The target is a bacterial low molecular weight phosphotyrosine protein phosphatase: MCGRVLFLCTGNYYRSRFSEQWFNHLSSERGLAVRANSRALGLDEDPYFSYPTIAVRTLEKLESLGLEPDPARLPLQVVEEELASAALVVAIKEAEHRQRLAAKFPGWEERVRYWHVHDLDGATPEEALGELEVLVGELVDEMADGSA

The starting design was a helical minibinder of 84 residues: SKEKLLKGLIEFTKQALRKAVDIDEEELEELAEEIGEKTFEEYVSENMLVSQAFKQLYKNIREELKEKGYDVKKYDKLIKRINQ

A model of the two together, with the target as the first chain:
């Protein structure tokens, strides 16, 4: 698979940022060419939720896996061109992300893969990031099978 | 890398100050560099993890805002939202 995976969450400083780095690490370990990016669906909704870099919870999880975080990269709002150019788009929590996709990018709410991983208001960081660790690993396995 | 961390500490501080206080842009940039560099020196001297450096940065920003007489309510809301 030579495409790009695009992970979406609401703010792009927590769940999707972890997913991006973990995917890229695993893909590289497997010798795969496929890489991931991540973007926000809701960065334009409230200036106070437009965070400058990355959540401490994501930094801690990456460190626990022996990865070097990227502390300088800002959250980025998704644009339609990024959706269209991705080989696969993954929205991390359907309950949050389906309606945002429908409102901002009509039609895309039916064209993305959904996971069901809660934000901090519904799960601890250990639970959410642990679930993402597994889901991203399964996705990398899927990509490896497709490139064979 | 150490270079990426220093840049991240300064950039976080710039964005946090822009959202939390009404401050002249030139003064904001100088303050962000000062706070970011102070935190980076602590990171090196105390052998911190990157996550620990950001936790210390949150404290250093807050302390500086209080010392300069700014209301920290907006800042506290920002930090709370990202670390619930």
């Amino acid at each position: 698979m030579c495409g790009r995976v695009l992970f979406l969450c609401t703010g792009n400083y927590y769940r999707s940022r972890f997913s991006e780095q973990w995917f890229n690490h695993l893909s590289s370990e497997r010798g795969l060419a496929v890489r991931a990016n991540s973007r926000a669906l809701g960065l334009d909704e409230d200036p106070y939720f437009s965070y400058p870099t990355i959540a401490v919870r994501t930094l801690e999880k990456l460190e626990s896996l022996g990865l070097e975080p990227d502390p300088a990269r800002l959250p980025l709002q998704v644009v339609e061109e990024e959706l269209a150019s991705a080989a696969l788009v993954v929205a991390i929590k359907e309950a949050e992300h389906r309606q945002r996709l429908a409102a901002k990018f009509p039609g895309w709410e039916e064209r993305v893969r959904y996971w069901h991983v809660h934000d901090l208001d519904g799960a601890t960081p250990e639970e959410a990031l642990g679930e993402l660790e597994v889901l991203v690993g399964e996705l990398v396995d899927e990509m490896a099978d497709g490139s064979a | 890398s150490k270079e990426k961390l220093l840049k991240g500490l300064i950039e976080f501080t710039k964005q946090a100050l822009r959202k939390a206080v009404d401050i002249d842009e030139e003064e904001l940039e100088e303050l962000a560099e000062e706070i970011g560099e102070k935190t980076f020196e602590e990171y090196v001297s105390e052998n911190m993890l990157v996550s620990q450096a950001f936790k210390q940065l949150y404290k250093n920003i807050r302390e500086e805002l209080k010392e300069k007489g700014y209301d920290v309510k907006k800042y506290d809301k920002l930090i709370k939202r990202i670390n619930q």

The site comprised a target helix bearing Val56, Leu59, Glu60 and Glu63, and loops presenting Phe49, Tyr51, Pro52 and Pro71. The binder's third helix lay against that helix, while its first and fourth met the loops. All structures and binding changes described here are computational predictions, not experimental observations.

The first variant, I82L, altered a fourth-helix isoleucine resting on the target's Tyr51. Computed binding went up, making this the running best. Leucine kept that contact, and binder Arg81 gained a hydrogen bond to the backbone of target Tyr48, perhaps because the differently branched side chain let the helix end settle.

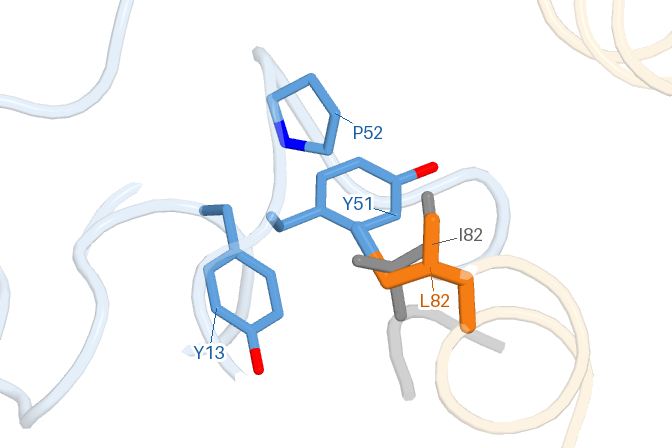
I82L beside target Tyr13, Tyr51 and Pro52, with the old side chain gray, the new one orange and target residues blue. Throughout, dashed lines are the polar contacts of just the one model drawn; a bond that most other predictions lack is treated as absent in the text.

F12H replaced a first-helix ring touching target Tyr51, Pro52 and Thr53. The modelled interaction held level, and phenylalanine stayed. Histidine met target Thr53, Ile54 and Leu74 and hydrogen-bonded to the Pro71 backbone, apparently trading one set of contacts for another of similar worth.

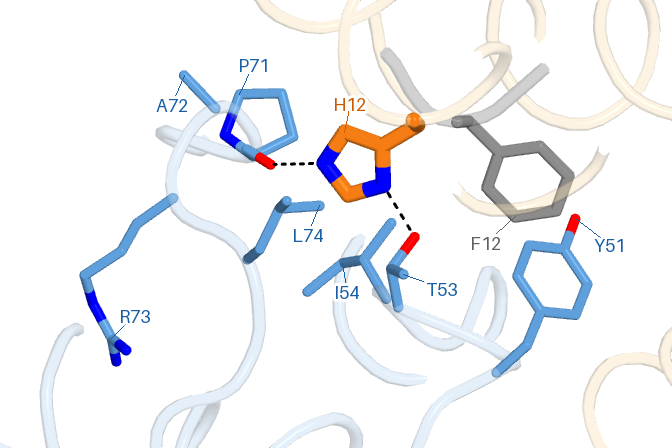
F12H among target Tyr51, Thr53, Ile54, Pro71 and Leu74.

F12M/F54G/L78I/L82F changed that same ring, the binder's third-helix Phe54 on target Leu59 and Pro71, and fourth-helix leucines on target Pro52 and Tyr51. Computed binding fell sharply. The new Phe82 spread across target Ser50 to Pro52, but binder Gly54 and Ile78 made no lasting contact, and Met12 kept only target Thr53. Stripping the ring from position 54 probably hurt, although its share cannot be separated.

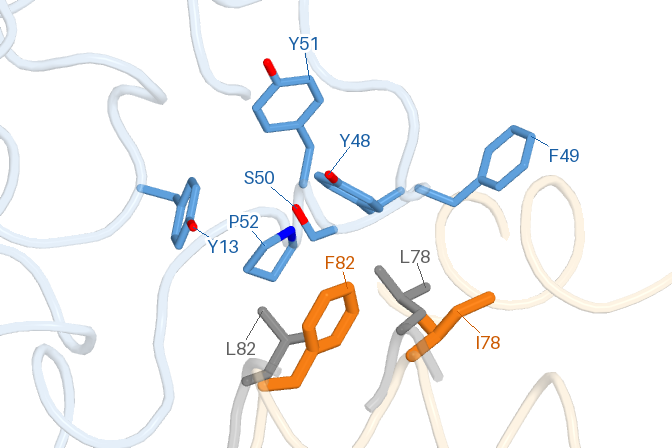
L82F and L78I near target Phe49, Ser50, Tyr51 and Pro52.

L49T altered a binder loop residue that only grazed target Glu63. Computed binding was essentially unchanged, so leucine remained. Threonine grazed the same glutamate, suggesting that this side chain contributed little.

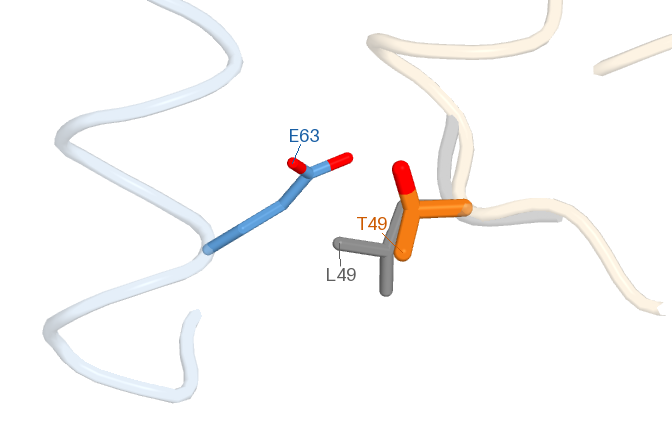
L49T next to target Glu63.

L78V shortened the fourth-helix leucine lying against target Pro52. The modelled interaction was about as strong as before, and the mutation was not kept. Valine had no stable partner, so the leucine's contact seemed dispensable.

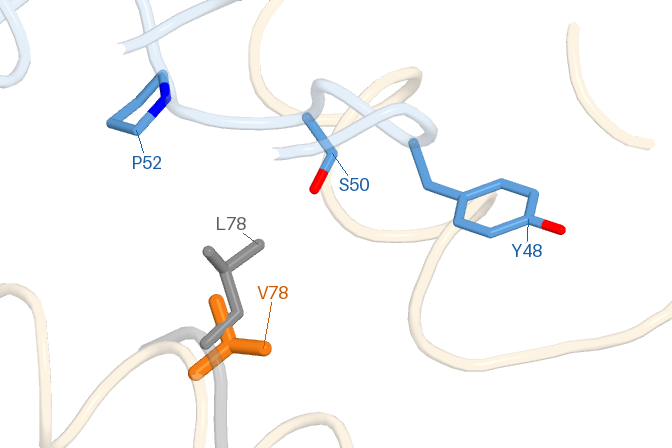
L78V with target Tyr48, Ser50 and Pro52.

L5G removed a first-helix side chain that leaned on target Pro71. The modelled interaction got weaker. Glycine hardly reached the proline, and contacts gained elsewhere did not compensate. Both lost nonpolar packing and glycine's tendency to loosen helices are plausible causes.

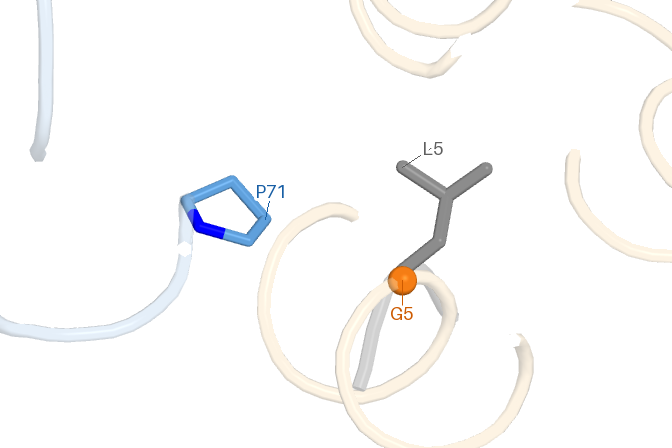
L5G beside target Pro71.

T13I changed a first-helix threonine with no persistent target contact. Computed binding went down. Isoleucine found no partner either, while binder Leu78 lost touch with target Pro52. Since L78V had shed that contact harmlessly, the contacts do not explain this result.

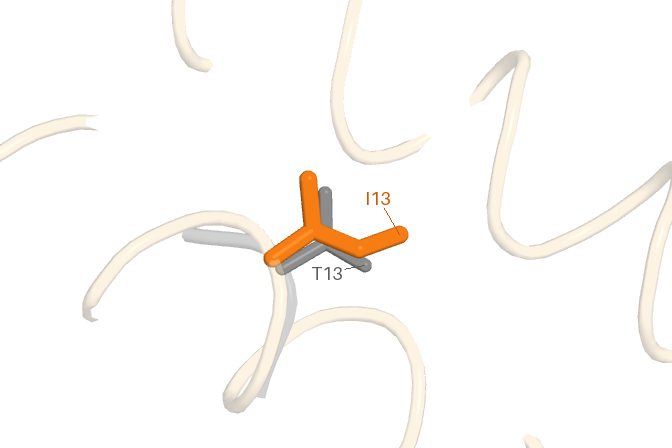
T13I, with no target residue close enough to draw.

F12H/K19Q/V50I/R81K combined the earlier histidine mutation with changes to binder Lys19, Val50 and Arg81. These had hydrogen-bonded to target Ser50, Glu63 and Tyr48 respectively, the valine through its backbone. Computed binding stayed about the same, and the running best still carried only I82L. Binder His12 hydrogen-bonded to target Thr53 and Pro71, and Ile50 reached target Glu68, Pro69 and Pro71, but binder Leu82 left target Tyr51. Gains and losses may have cancelled.

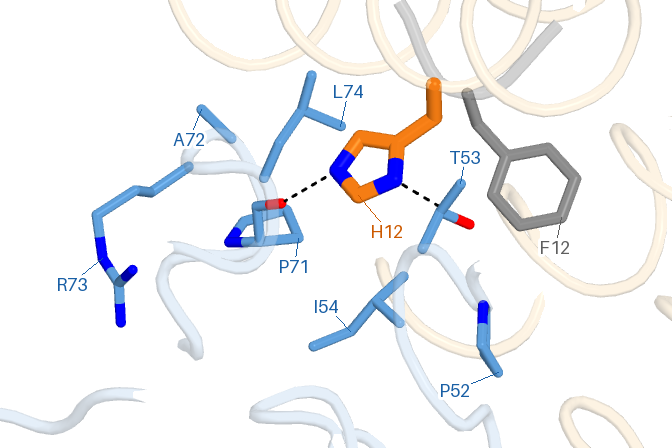
F12H surrounded by target Thr53, Ile54, Pro71 and Leu74.

K4R/E11L/L17I/K19Q reworked the binder's first helix. Lys4 had brushed target Asp70, Glu11 had rested on target Leu74, Leu17 had lacked a stable target partner, and Lys19 had bonded to the backbone of target Ser50. The modelled interaction got stronger, and all four mutations joined the running best. Binder Arg4 formed a salt bridge with target Asp70, while the other new residues touched the target lightly at most. Arginine's broad charged group pairs well with a carboxylate, an attractive explanation, but no variant tested it alone.

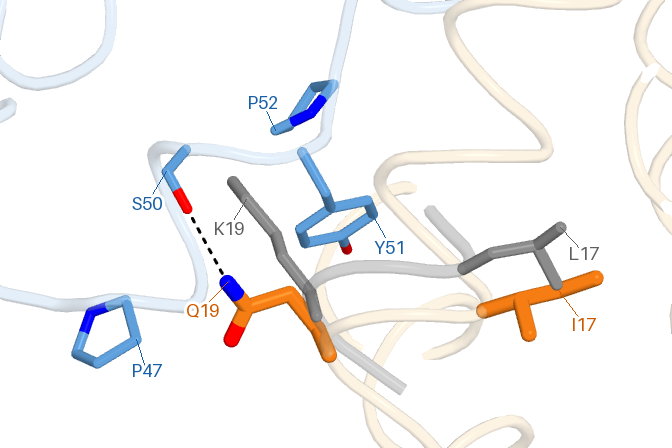
K19Q and L17I with target Pro47, Ser50, Tyr51 and Pro52.

S51H/F54Q/Y58N/Q84V centred on the binder's third helix. There Ser51 had hydrogen-bonded to target Glu63, Phe54 had covered target Leu59 and Pro71, and Tyr58 had met target Val56; the terminal Gln84 had skimmed target Leu120. Computed binding dropped steeply. No reliable bound arrangement emerged, so new contacts could not be read. Crowding the serine's site while replacing two rings with polar amides may have spoiled this face.

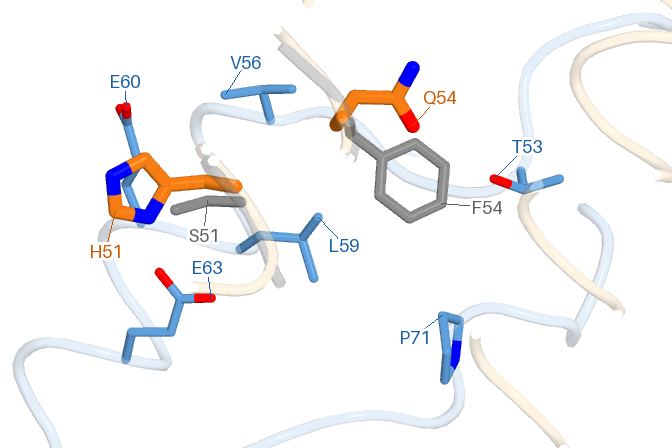
S51H and F54Q laid onto the earlier design's pose, near target Leu59, Glu60, Glu63 and Pro71.

V50T changed a third-helix valine that touched target Leu59 and bonded through its backbone to target Glu63. The modelled interaction became much weaker. Threonine kept both contacts and added target Pro71, while binder Leu49 slipped off Glu63, hardly enough to explain so large a drop. Burying a hydroxyl among nonpolar groups may have been the cost, consistent with isoleucine being tolerated here in an earlier combination.

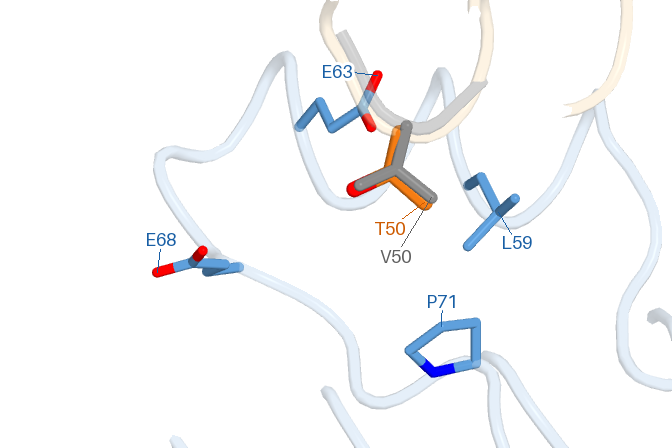
V50T among target Leu59, Glu63, Glu68 and Pro71.

A16V enlarged a first-helix alanine that had no regular contact with the target. Computed binding rose, and the mutation entered the running best. Valine just reached target Pro52, and binder Leu82 gained contact with target Phe49. The extra bulk may have helped indirectly, by adjusting how neighbouring side chains met this loop.

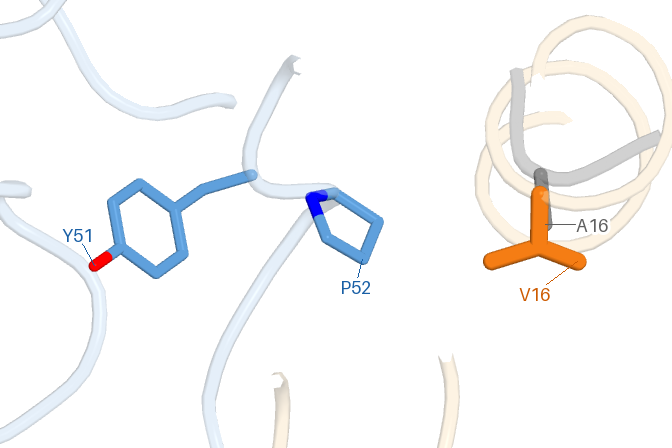
A16V near target Tyr51 and Pro52.

L11F/S51D/F54L/R81K revisited binder Ser51 and Phe54, which faced target Glu63 and Leu59. It also changed binder Leu11, loosely touching target Thr53 and Ala72, and binder Arg81, by then salt-bridged to target Asp46. The modelled interaction weakened greatly, and the binder could not be placed with confidence. Aspartate beside target Glu60 and Glu63 would be expected to cause repulsion, though the other mutations may share the blame.

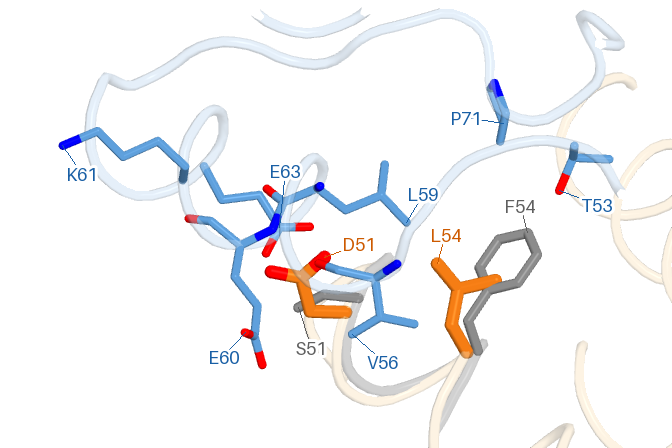
S51D and F54L laid onto the earlier design's pose, with target Leu59, Glu60, Glu63 and Pro71.

Q19N/L49K/R81A/Q84N replaced residues that contacted, respectively, target Phe49 and Ser50, Glu63, Asp46 and Phe49, and Leu120. Computed binding declined. Binder Asn19 and Lys49 preserved their predecessors' contacts, but Ala81 lost the salt bridge, Asn84 touched only lightly, and Leu82 parted from target Phe49 and Tyr51. A loosened fourth helix was a likely cause.

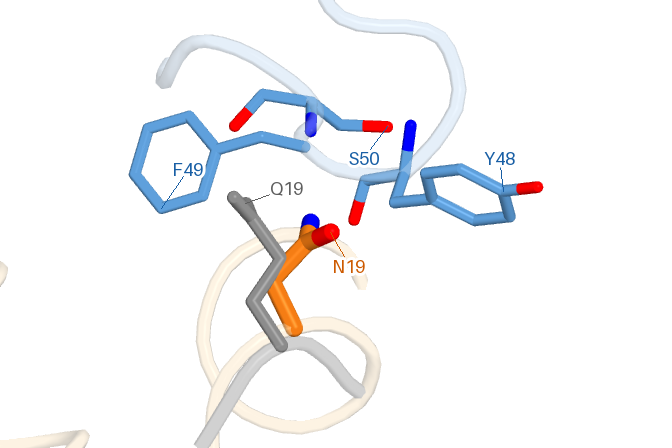
Q19N beside target Tyr48, Phe49 and Ser50.

K7E/F12I/L49K/K55A changed residues lying on target Ala72, Pro52, Glu63 and Val56, in that order; binder Lys55 had also formed a salt bridge with target Glu60. Computed binding went far down. Binder Ile12 and Lys49 kept their partners, but the bridge vanished, Glu7 made only glancing contact, and both Gln15 and Gln19 lost some packing. Removing two lysines from the helices may have suited this acidic site poorly, though neither loss was isolated.

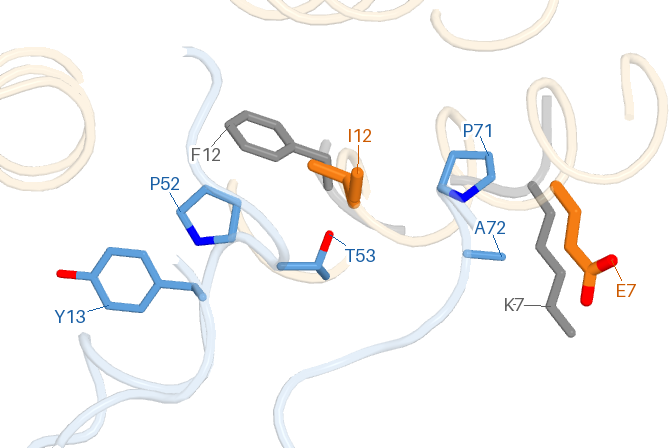
F12I and K7E with target Pro52, Thr53, Pro71 and Ala72.

F54M exchanged the ring spanning target Leu59 and Pro71 for a flexible chain. The modelled interaction got far weaker. Methionine held Leu59 but missed Pro71, as binder Arg4 now did too. Being hydrophobic was apparently not enough: the broad, rigid ring seemed necessary to link the target's helix and loop.

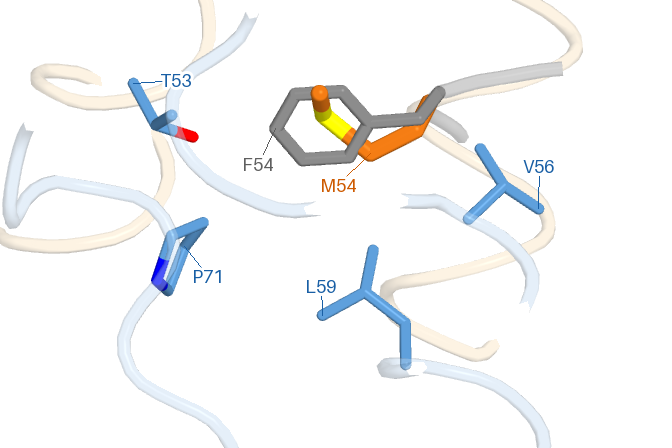
F54M among target Thr53, Val56, Leu59 and Pro71.

The best design overall carried K4R/E11L/A16V/L17I/K19Q/I82L, with a confidently modelled interface and much stronger computed binding than the start: SKERLLKGLILFTKQVIRQAVDIDEEELEELAEEIGEKTFEEYVSENMLVSQAFKQLYKNIREELKEKGYDVKKYDKLIKRLNQ

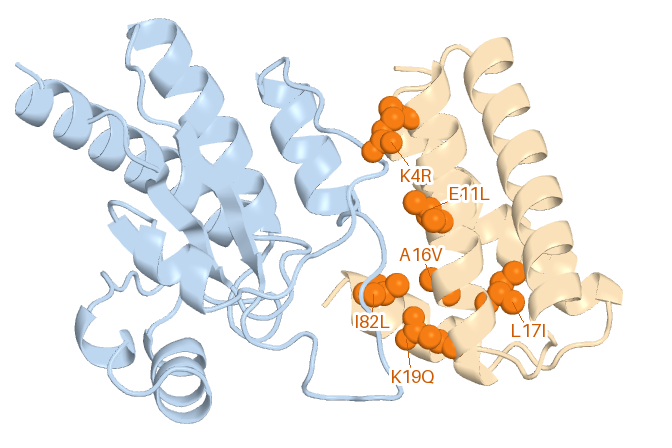
The final complex, with the target pale blue, the binder pale orange and side chains that differ from the start as orange spheres.

Against this target, the predictions favor preserving the binder's third helix: an aromatic Phe54 across target Leu59 and Pro71, with a nonpolar residue at position 50 beside it. On evidence from combined mutations only, they also favor a small hydrogen-bonding Ser51 by target Glu63, and positive charges at binder positions 4, 55 and 81 facing target Asp70, Glu60 and Asp46. Around this core, they favor nonpolar side chains, with binder Leu5 on target Pro71 and binder Val16 and Leu82 by the target's loop from Phe49 to Pro52. They disfavor glycine at binder position 5, isoleucine at 13, threonine at 50, loss of the ring at 54 and, less certainly, bulk or negative charge at 51.